Researcher: How does a nanobody cover a patch of aromatic and aliphatic side chains while satisfying the polar backbone groups among them? That is the problem posed by this site on a Bifidobacterium AbiEi antitoxin C-terminal domain-containing protein.

The target sequence is: MILHRLAFVGAVRKLDNASAYRTEDANTLYGRGAIIHSVAPYGTVCCAVTAAWVWLGGEFPKTIDIVSTSHFRTLTYGRKIRVFNRNAPQGHLTSIGDLHITTPQRTACDIALLSEEEAGEIYANETVCALMETYGFRPTDCLDILAANRFWQNSPRAKQFFRIIEHCF

The starting nanobody is: EVQLVESGGGVVQPGGSLRLSCVASRITFPPPYMAWYRQTPGNQRDWLATISLEGSATYADSVKGRFTVSRDNAKNTVYLQMNSLRPEDTALYYCRDPAEGYWGQGTLVTVSS

Predicted starting complex, target first:
């Protein structure tokens, strides 16, 4: 099977038995954006762990994370769609090519808001610090977002998270 | 392949001003974020400022109020306006596309009396 041979030599990374993405496409921001755009439900906003992968690269996410008020329960290429129902105003959004995605600041907030189960194998501390270092924002930018949205689940824990890392900046 | 070229460095007295430019060429898509760094000998590169494609800017505390980053997307150019320069601002200044990891070659700024 040609897909298995390409994956074996590292030319592609498999999404499921019938589809894959080219390894070299994941090396650029716009390439990662295009990959997620191809597997995300139409008209949705990429967020959280999936958005962190677009901004930073690294390990391909186990779920496709979206912001939506709609209820999505379908699999995309055998991957689970995970829906977040937190408000994402215009200032939290941007685009990478055709992909609608949360800004690095809002993505960091989403990561800090994840429960331990939702986070899975990602390290929130490492991911958030990488976003801040790469894209040049401060813990206070994230604290401002959380202050404007204090009723989000886990908001107090996320605020404490950013206050702690603020001492390191 | 993308090239970032800084210019505008030079020698200036304390309290003076300089405007650095960074031109991005051979790009397919405008970088969503561009950043300025500086480096003194024997030290790591220090982040100074970042600007989004939409013009939102953030600054390191050490330069906030004295440096202003801006960009002209039609020219694929990012600027760093440096005012109230001090001897400790003497450094090699780099622009960077942080998402892709590209660096320019740097432009030298010397602040001395």
């Amino acid at each position: 099977m040609i897909l298995h041979r390409l994956a074996f030599v590292g030319a592609v990374r498999k999404l499921d038995n019938a589809s894959a993405y080219r390894t070299e496409d994941a090396n650029t921001l716009y390439g990662r954006g295009a990959i997620i755009h191809s597997v995300a439900p139409y008209g949705t906003v990429c967020c959280a762990v999936t958005a962190a992968w677009v901004w930073l690269g690294g390990e391909f996410p186990k779920t496709i994370d979206i912001v939506s008020t709609s209820h999505f329960r379908t699999l995309t290429y055998g991957r689970k769609i995970r829906v977040f129902n937190r408000n994402a105003p215009q200032g939290h959004l941007t685009s990478i090519g055709d992909l609608h995605i949360t800004t690095p600041q809002r993505t960091a907030c989403d990561i800090a808001l994840l429960s331990e189960e939702e986070a899975g194998e990602i390290y929130a501390n490492e991911t958030v610090c990488a976003l801040m270092e790469t894209y040049g924002f401060r813990p206070t930018d994230c604290l401002d977002i959380l202050a404007a949205n204090r009723f989000w689940q886990n908001s107090p824990r996320a605020k404490q998270f950013f206050r702690i890392i603020e001492h390191c900046f | 392949e993308v090239q970032l070229v800084e210019s505008g460095g030079g020698v200036v007295q304390p309290g003076g001003s300089l405007r650095l430019s960074c031109v991005a060429s051979r790009i397919t898509f405008p970088p969503p974020y561009m950043a300025w760094y500086r480096q003194t000998p024997g030290n790591q590169r220090d982040w100074l400022a970042t600007i989004s494609l939409e013009g939102s800017a953030t600054y390191a505390d050490s330069v906030k109020g004295r440096f202003t980053v801006s960009r002209d997307n039609a020219k694929n150019t990012v600027y760093l306006q440096m005012n109230s320069l001090r001897p400790e601002d003497t450094a090699l200044y780099y622009c960077r596309d942080p998402a892709e990891g590209y660096w320019g070659q740097g432009t030298l700024v010397t602040v001395s009396s």

Modeller: All the structures and binding effects discussed here are computed, and none is measured. Numbering is sequential along each chain, with no antibody scheme.

In the binder's CDR1, F29 and P30 meet target Y30, P32 touches target L29, Y30 and I96, and Y33 rests against target W55, P104 and Y135. CDR2 hydrogen-bonds to target T94 and G136, while CDR3 lies along target T28, L29, T134 and Y135. Each variant is compared with the incumbent, the best design so far.

Researcher: What does F to E at binder position 29 do?

Modeller: It comes out about level in the prediction, so the incumbent stays. Glutamate lies against target Y30 as phenylalanine does, suggesting that this contact does not require a ring.

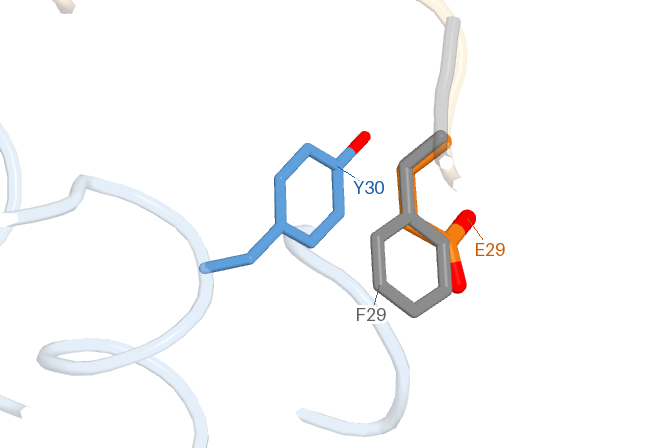
F to E at binder position 29 beside target Y30, with the old side chain gray, the new one orange and the target blue. Each close-up shows one of several predicted models, with close polar atoms joined by dashes; the discussion ignores those that don't recur across predictions.

Researcher: And L to Y at position 53?

Modeller: This variant is a better predicted binder and becomes the incumbent. Neither side chain at this CDR2 position keeps a steady contact with the target, so the contacts do not explain the gain.

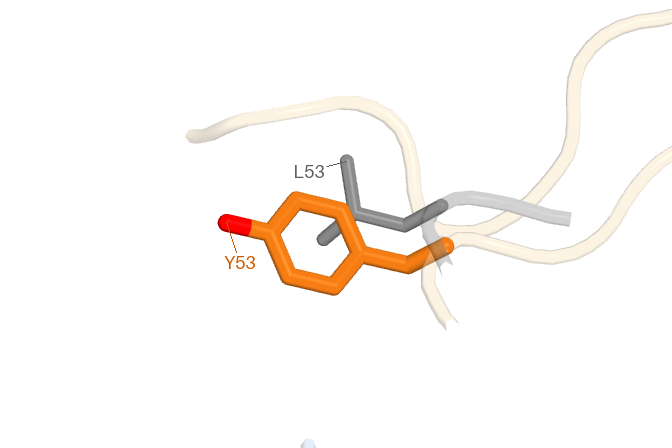
L to Y at binder position 53, with no target residue near enough to draw.

Researcher: What about F to Y at position 29 with A to P at position 99?

Modeller: The pair is expected to hurt and is dropped. Binder Y29 keeps target Y30 and adds G97, while P99 in CDR3 touches target L29 and Y135 as alanine does. Elsewhere, binder P32 loses target I96, and binder P98 trades target T134 for Y135. Neither mutation can be blamed individually from this variant.

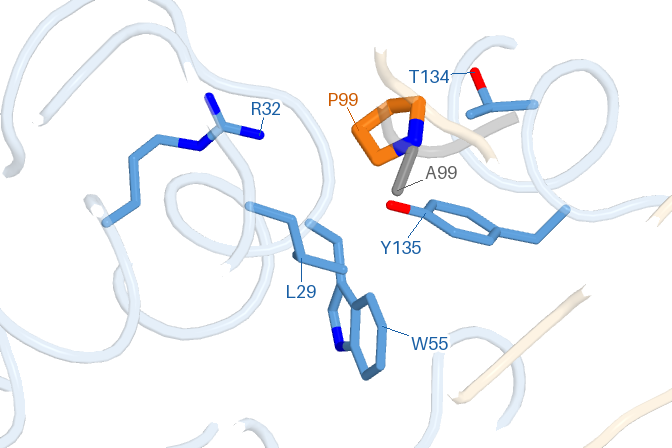
A to P at binder position 99, among target L29, R32, W55, T134 and Y135.

Researcher: How about P to K at position 30 and Y to Q at position 33?

Modeller: That comes out far behind in the prediction, with no reliable placement on the target. In the incumbent, P30 makes a backbone hydrogen bond to target Y30, and binder Y33 covers target W55, P104 and Y135. Losing proline's rigidity, the aromatic ring, or both could be responsible.

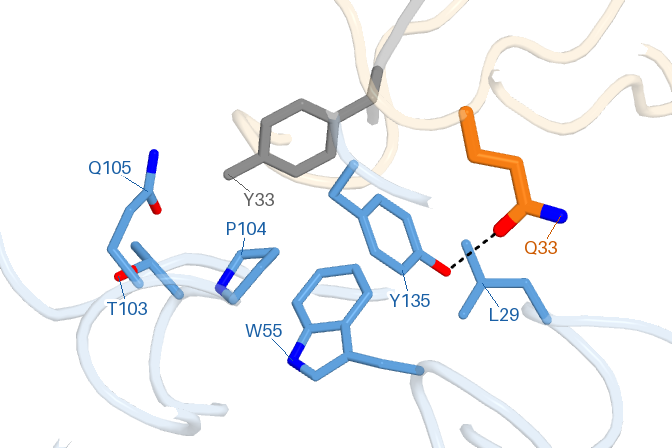
Y to Q at binder position 33, with target residues including W55, P104 and Y135.

Researcher: Take P to I at position 32 together with E to I at position 100.

Modeller: They are predicted to destabilize the complex greatly. The incumbent's P32 touches target L29 and I96, and its E100 lies against target T28 and hydrogen-bonds to the backbone of target L29. An isoleucine side chain cannot form such a bond, but the variant's placement is too uncertain to show what happens at either position.

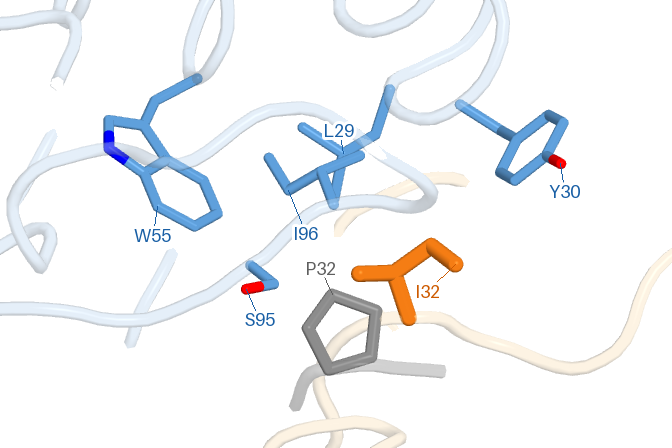
P to I at binder position 32, near target L29, Y30, W55, S95 and I96.

Researcher: What does A to P at position 99 do alone?

Modeller: It gives a poorer predicted binder, so alanine stays. Proline retains target L29 and Y135, and binder F29 and P98 gain target G97 and Y135, respectively. Binder P32, however, exchanges target I96 for Y30. A stiffer CDR3 may shift how CDR1 sits, at a cost the added contacts do not repay.

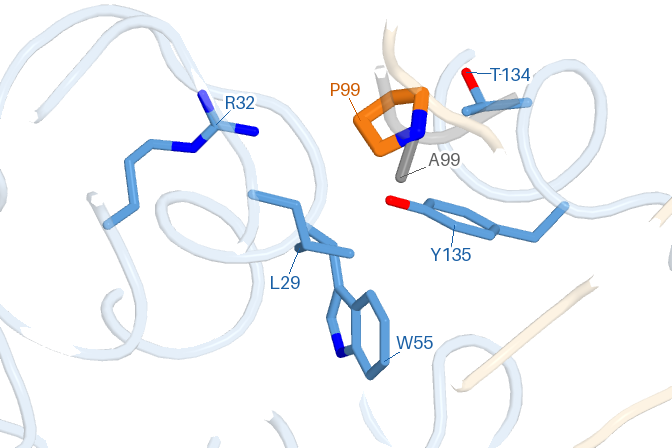
A to P at binder position 99, beside target L29, R32, W55, T134 and Y135.

Researcher: And P to R at position 30?

Modeller: It comes out behind in the prediction. The backbone hydrogen bond to target Y30 survives, but binder P32 loses target I96. Proline restricts backbone rotation, so its value here may lie in shaping the loop.

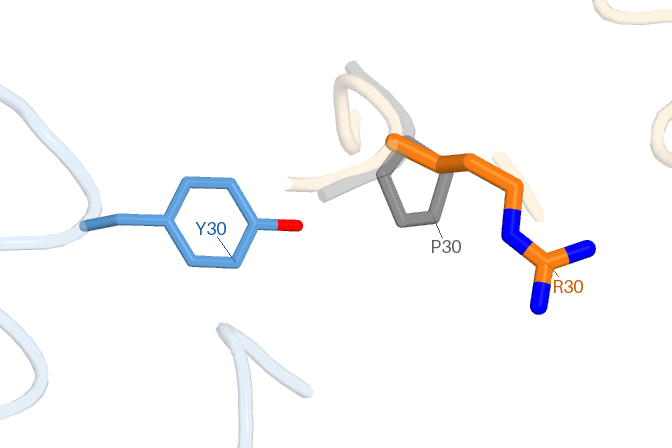
P to R at binder position 30, next to target Y30.

Researcher: What happens with Y to H at position 33 and E to T at position 100?

Modeller: These are expected to hurt badly, and the nanobody sits differently. Binder H33 touches target L29 and Y135, without tyrosine's contacts to W55 and P104. Binder T100 only grazes target T94, giving up target T28 and the bond to the L29 backbone. Both replacements are smaller and may fail to span the original gaps, though their effects cannot be separated.

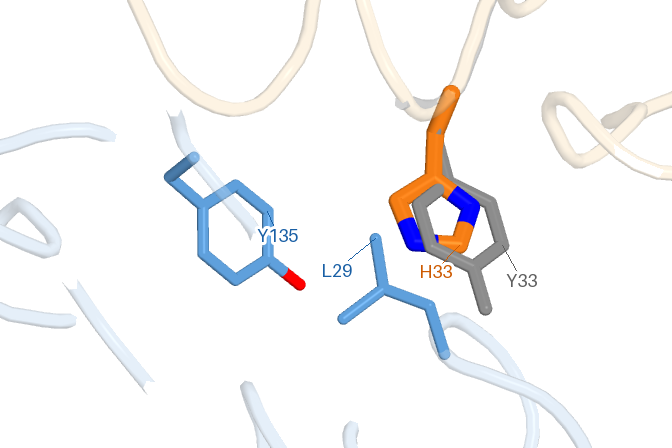
Y to H at binder position 33 with target L29 and Y135, the old binder laid onto the new pose.

Researcher: Consider E to D at position 54 with P to I at position 98.

Modeller: This is a far poorer predicted binder, with no dependable bound arrangement. The incumbent's E54 hydrogen-bonds to target T94, and its P98 rests on target T134. Aspartate, one carbon shorter, might not reach, or isoleucine might reshape CDR3.

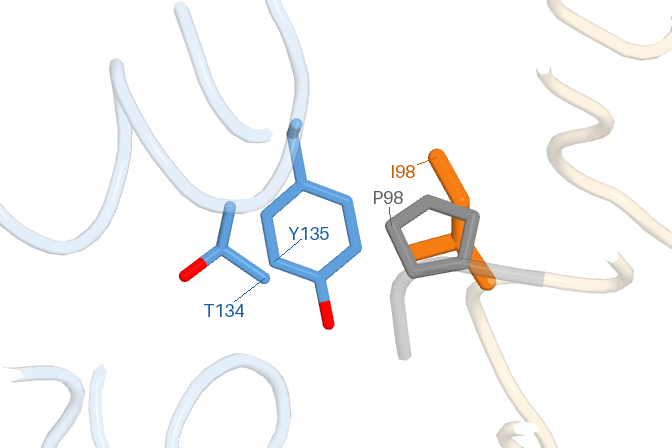
P to I at binder position 98, beside target T134 and Y135.

Researcher: What of F to Y at position 29 and Y to K at position 33?

Modeller: The prediction puts the pair far behind and cannot settle where it sits. The first mutation only adds a hydroxyl to the ring beside target Y30. The second replaces the ring against target W55, P104 and Y135 with a flexible, charged chain. Lysine is the likelier cause chemically, but it is not isolated here.

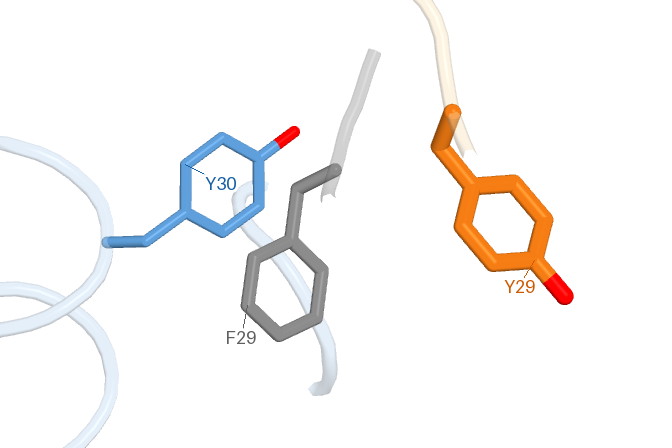
F to Y at binder position 29 near target Y30, the variant laid onto the earlier design's pose.

Researcher: And F to E at position 29 with P to I at position 32?

Modeller: Together they are predicted to stabilize the complex, and both join Y53 in the incumbent. Binder E29 keeps target Y30. Where P32 touches target L29 and I96, I32 touches target L29, Y30 and W55. Its branched hydrocarbon plausibly fits these aromatic rings better, although the gain belongs to the pair. This also casts suspicion on position 100 in the earlier variant containing I32.

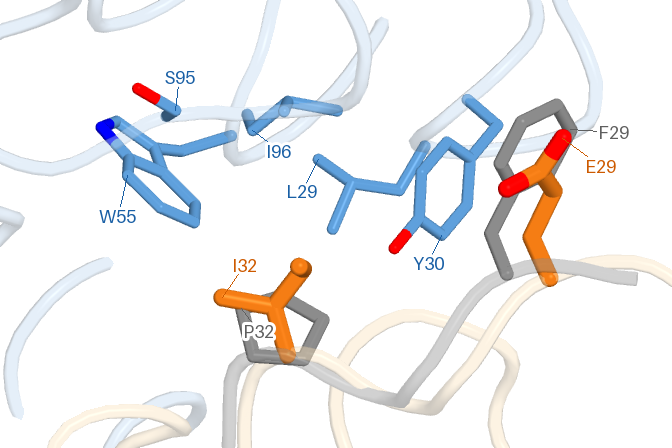
P to I at binder position 32 and F to E at position 29, with target L29, Y30, W55, S95 and I96.

Researcher: How does P to R at position 30 fare on this incumbent?

Modeller: It is expected to hurt severely. The incumbent's P30 has its backbone bond to target Y30, whereas the arginine variant cannot be placed with confidence. With proline gone from binder position 32, the loop may depend more on the one at 30.

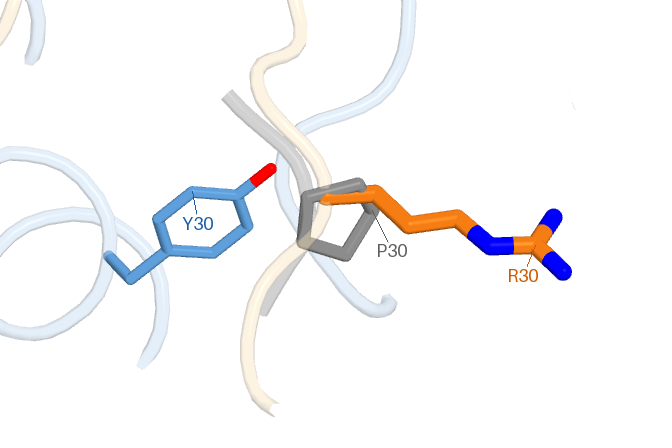
P to R at binder position 30, alongside target Y30.

Researcher: What about E to S at position 29 and Y to K at position 33?

Modeller: The variant is a much poorer predicted binder, and its contacts are too uncertain to read. Serine offers target Y30 less surface than glutamate, and lysine again removes the ring facing target W55, P104 and Y135. The recurring losses point toward binder Y33, though it never changes alone.

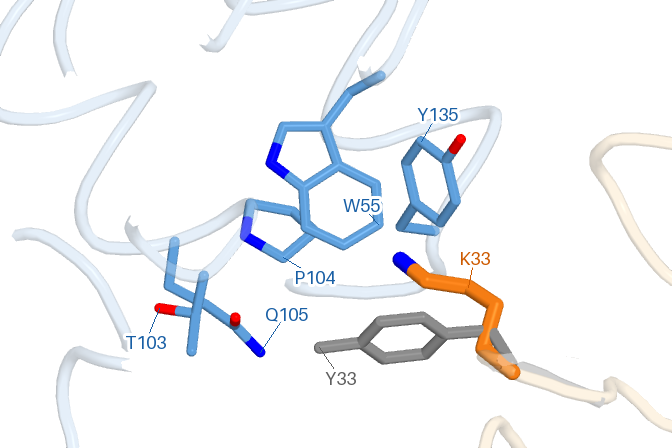
Y to K at binder position 33 near target W55, P104 and Y135, the variant laid onto the earlier design's pose.

Researcher: Take Y to W at position 59 with A to P at position 99.

Modeller: This comes out ahead in the prediction, and both mutations are carried forward. In CDR2, W59 just brushes target R138, where tyrosine has no steady contact. Binder P99 keeps target L29 and Y135. Elsewhere, binder I32 gains target I96, binder T58 gains target F137, and binder P98 gains target Y135.

Earlier, P99 is unfavorable and accompanies the loss of target I96. It may suit a binder with I32 better than one with P32, or W59 may supply the benefit.

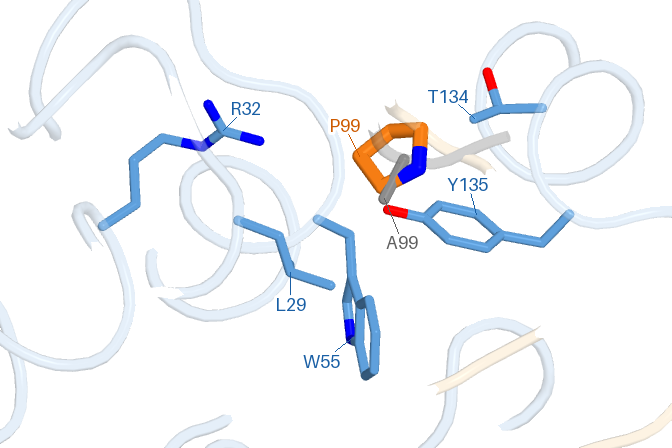
A to P at binder position 99, with target L29, R32, W55, T134 and Y135.

Researcher: And E to Y at position 29 with I to L at position 32?

Modeller: They are predicted to destabilize the complex sharply. Binder Y29 still meets target Y30, but L32 keeps only target Y30 and I96, losing L29 and W55. Farther away, binder W47 loses target R138, binder T58 loses target F137, and binder T50 loses its hydrogen bond to the target Y135 backbone. Leucine branches farther from the backbone than isoleucine and may fit less well, though the tyrosine could contribute.

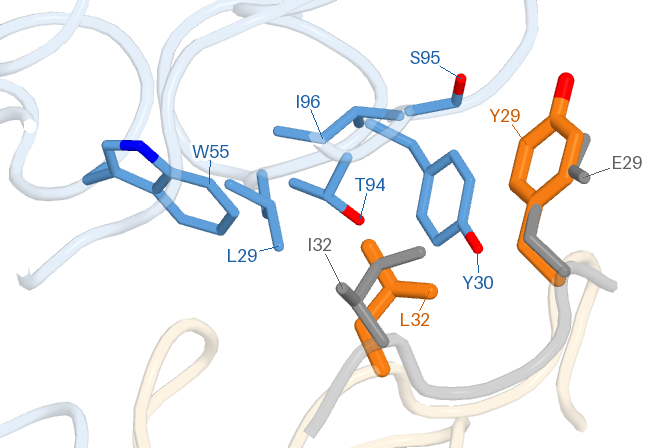
I to L at binder position 32 and E to Y at position 29, with target residues including L29, Y30, W55 and I96.

Researcher: What does P to W at position 30 do?

Modeller: It falls far behind in the prediction. No trustworthy placement shows whether the backbone bond to target Y30 survives. Since arginine also loses here, the likely common problem is removing proline's constraint or adding bulk.

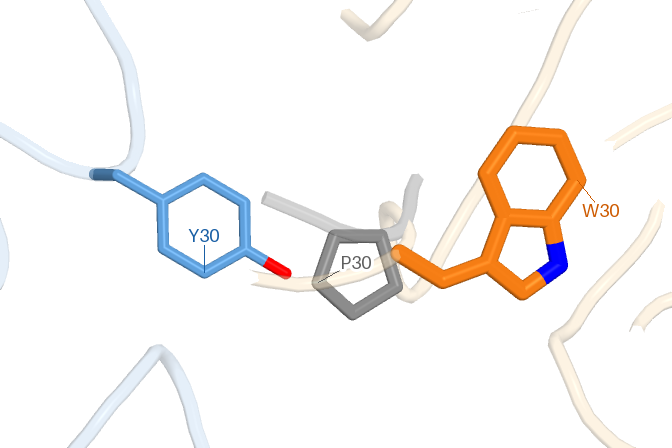
P to W at binder position 30, by target Y30.

Researcher: Which design is best overall?

Modeller: The one carrying F to E at position 29, P to I at 32, L to Y at 53, Y to W at 59 and A to P at 99. It is a far better predicted binder than the start, with a confidently modelled interface.

Its sequence is: EVQLVESGGGVVQPGGSLRLSCVASRITEPPIYMAWYRQTPGNQRDWLATISYEGSATWADSVKGRFTVSRDNAKNTVYLQMNSLRPEDTALYYCRDPPEGYWGQGTLVTVSS

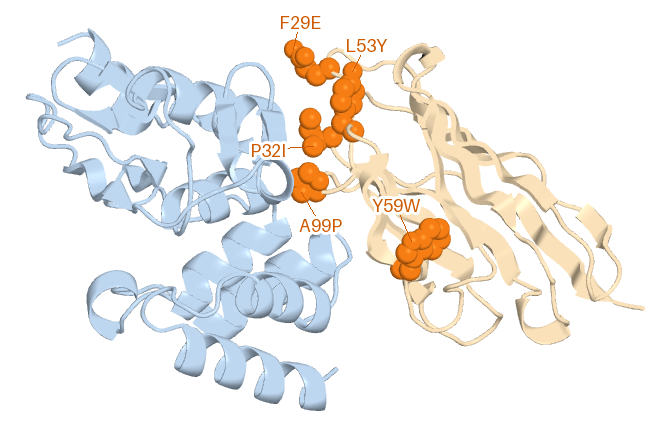
The whole final complex, with the target pale blue, the binder pale orange and side chains that differ from the start as orange spheres.

Researcher: What does this target want from a binder?

Modeller: The predictions favor a closely fitted hydrophobic center: binder I32 against target L29, Y30, W55 and I96, and aromatic binder Y33 against target W55, P104 and Y135. Compact prolines at binder positions 98 and 99 also cover target Y135. Proline is preferred at binder position 30, while 29 accepts phenylalanine or glutamate.

Around that center, the favored design satisfies polar groups. Binder T50, T58 and E100 hydrogen-bond to the target backbone at Y135, G136 and L29, respectively, and binder E54 bonds to target T94. From the framework, W47 covers target G136 through R138, and acidic D61 forms a salt bridge with target R138.

The predictions argue against large replacements for binder P30. From paired mutations only, they also discourage smaller polar or charged residues at 33, leucine at 32, and disturbing E54, P98 or E100. They favor P99 only in company with E29, I32 and W59, so it should not be assumed to help in another setting.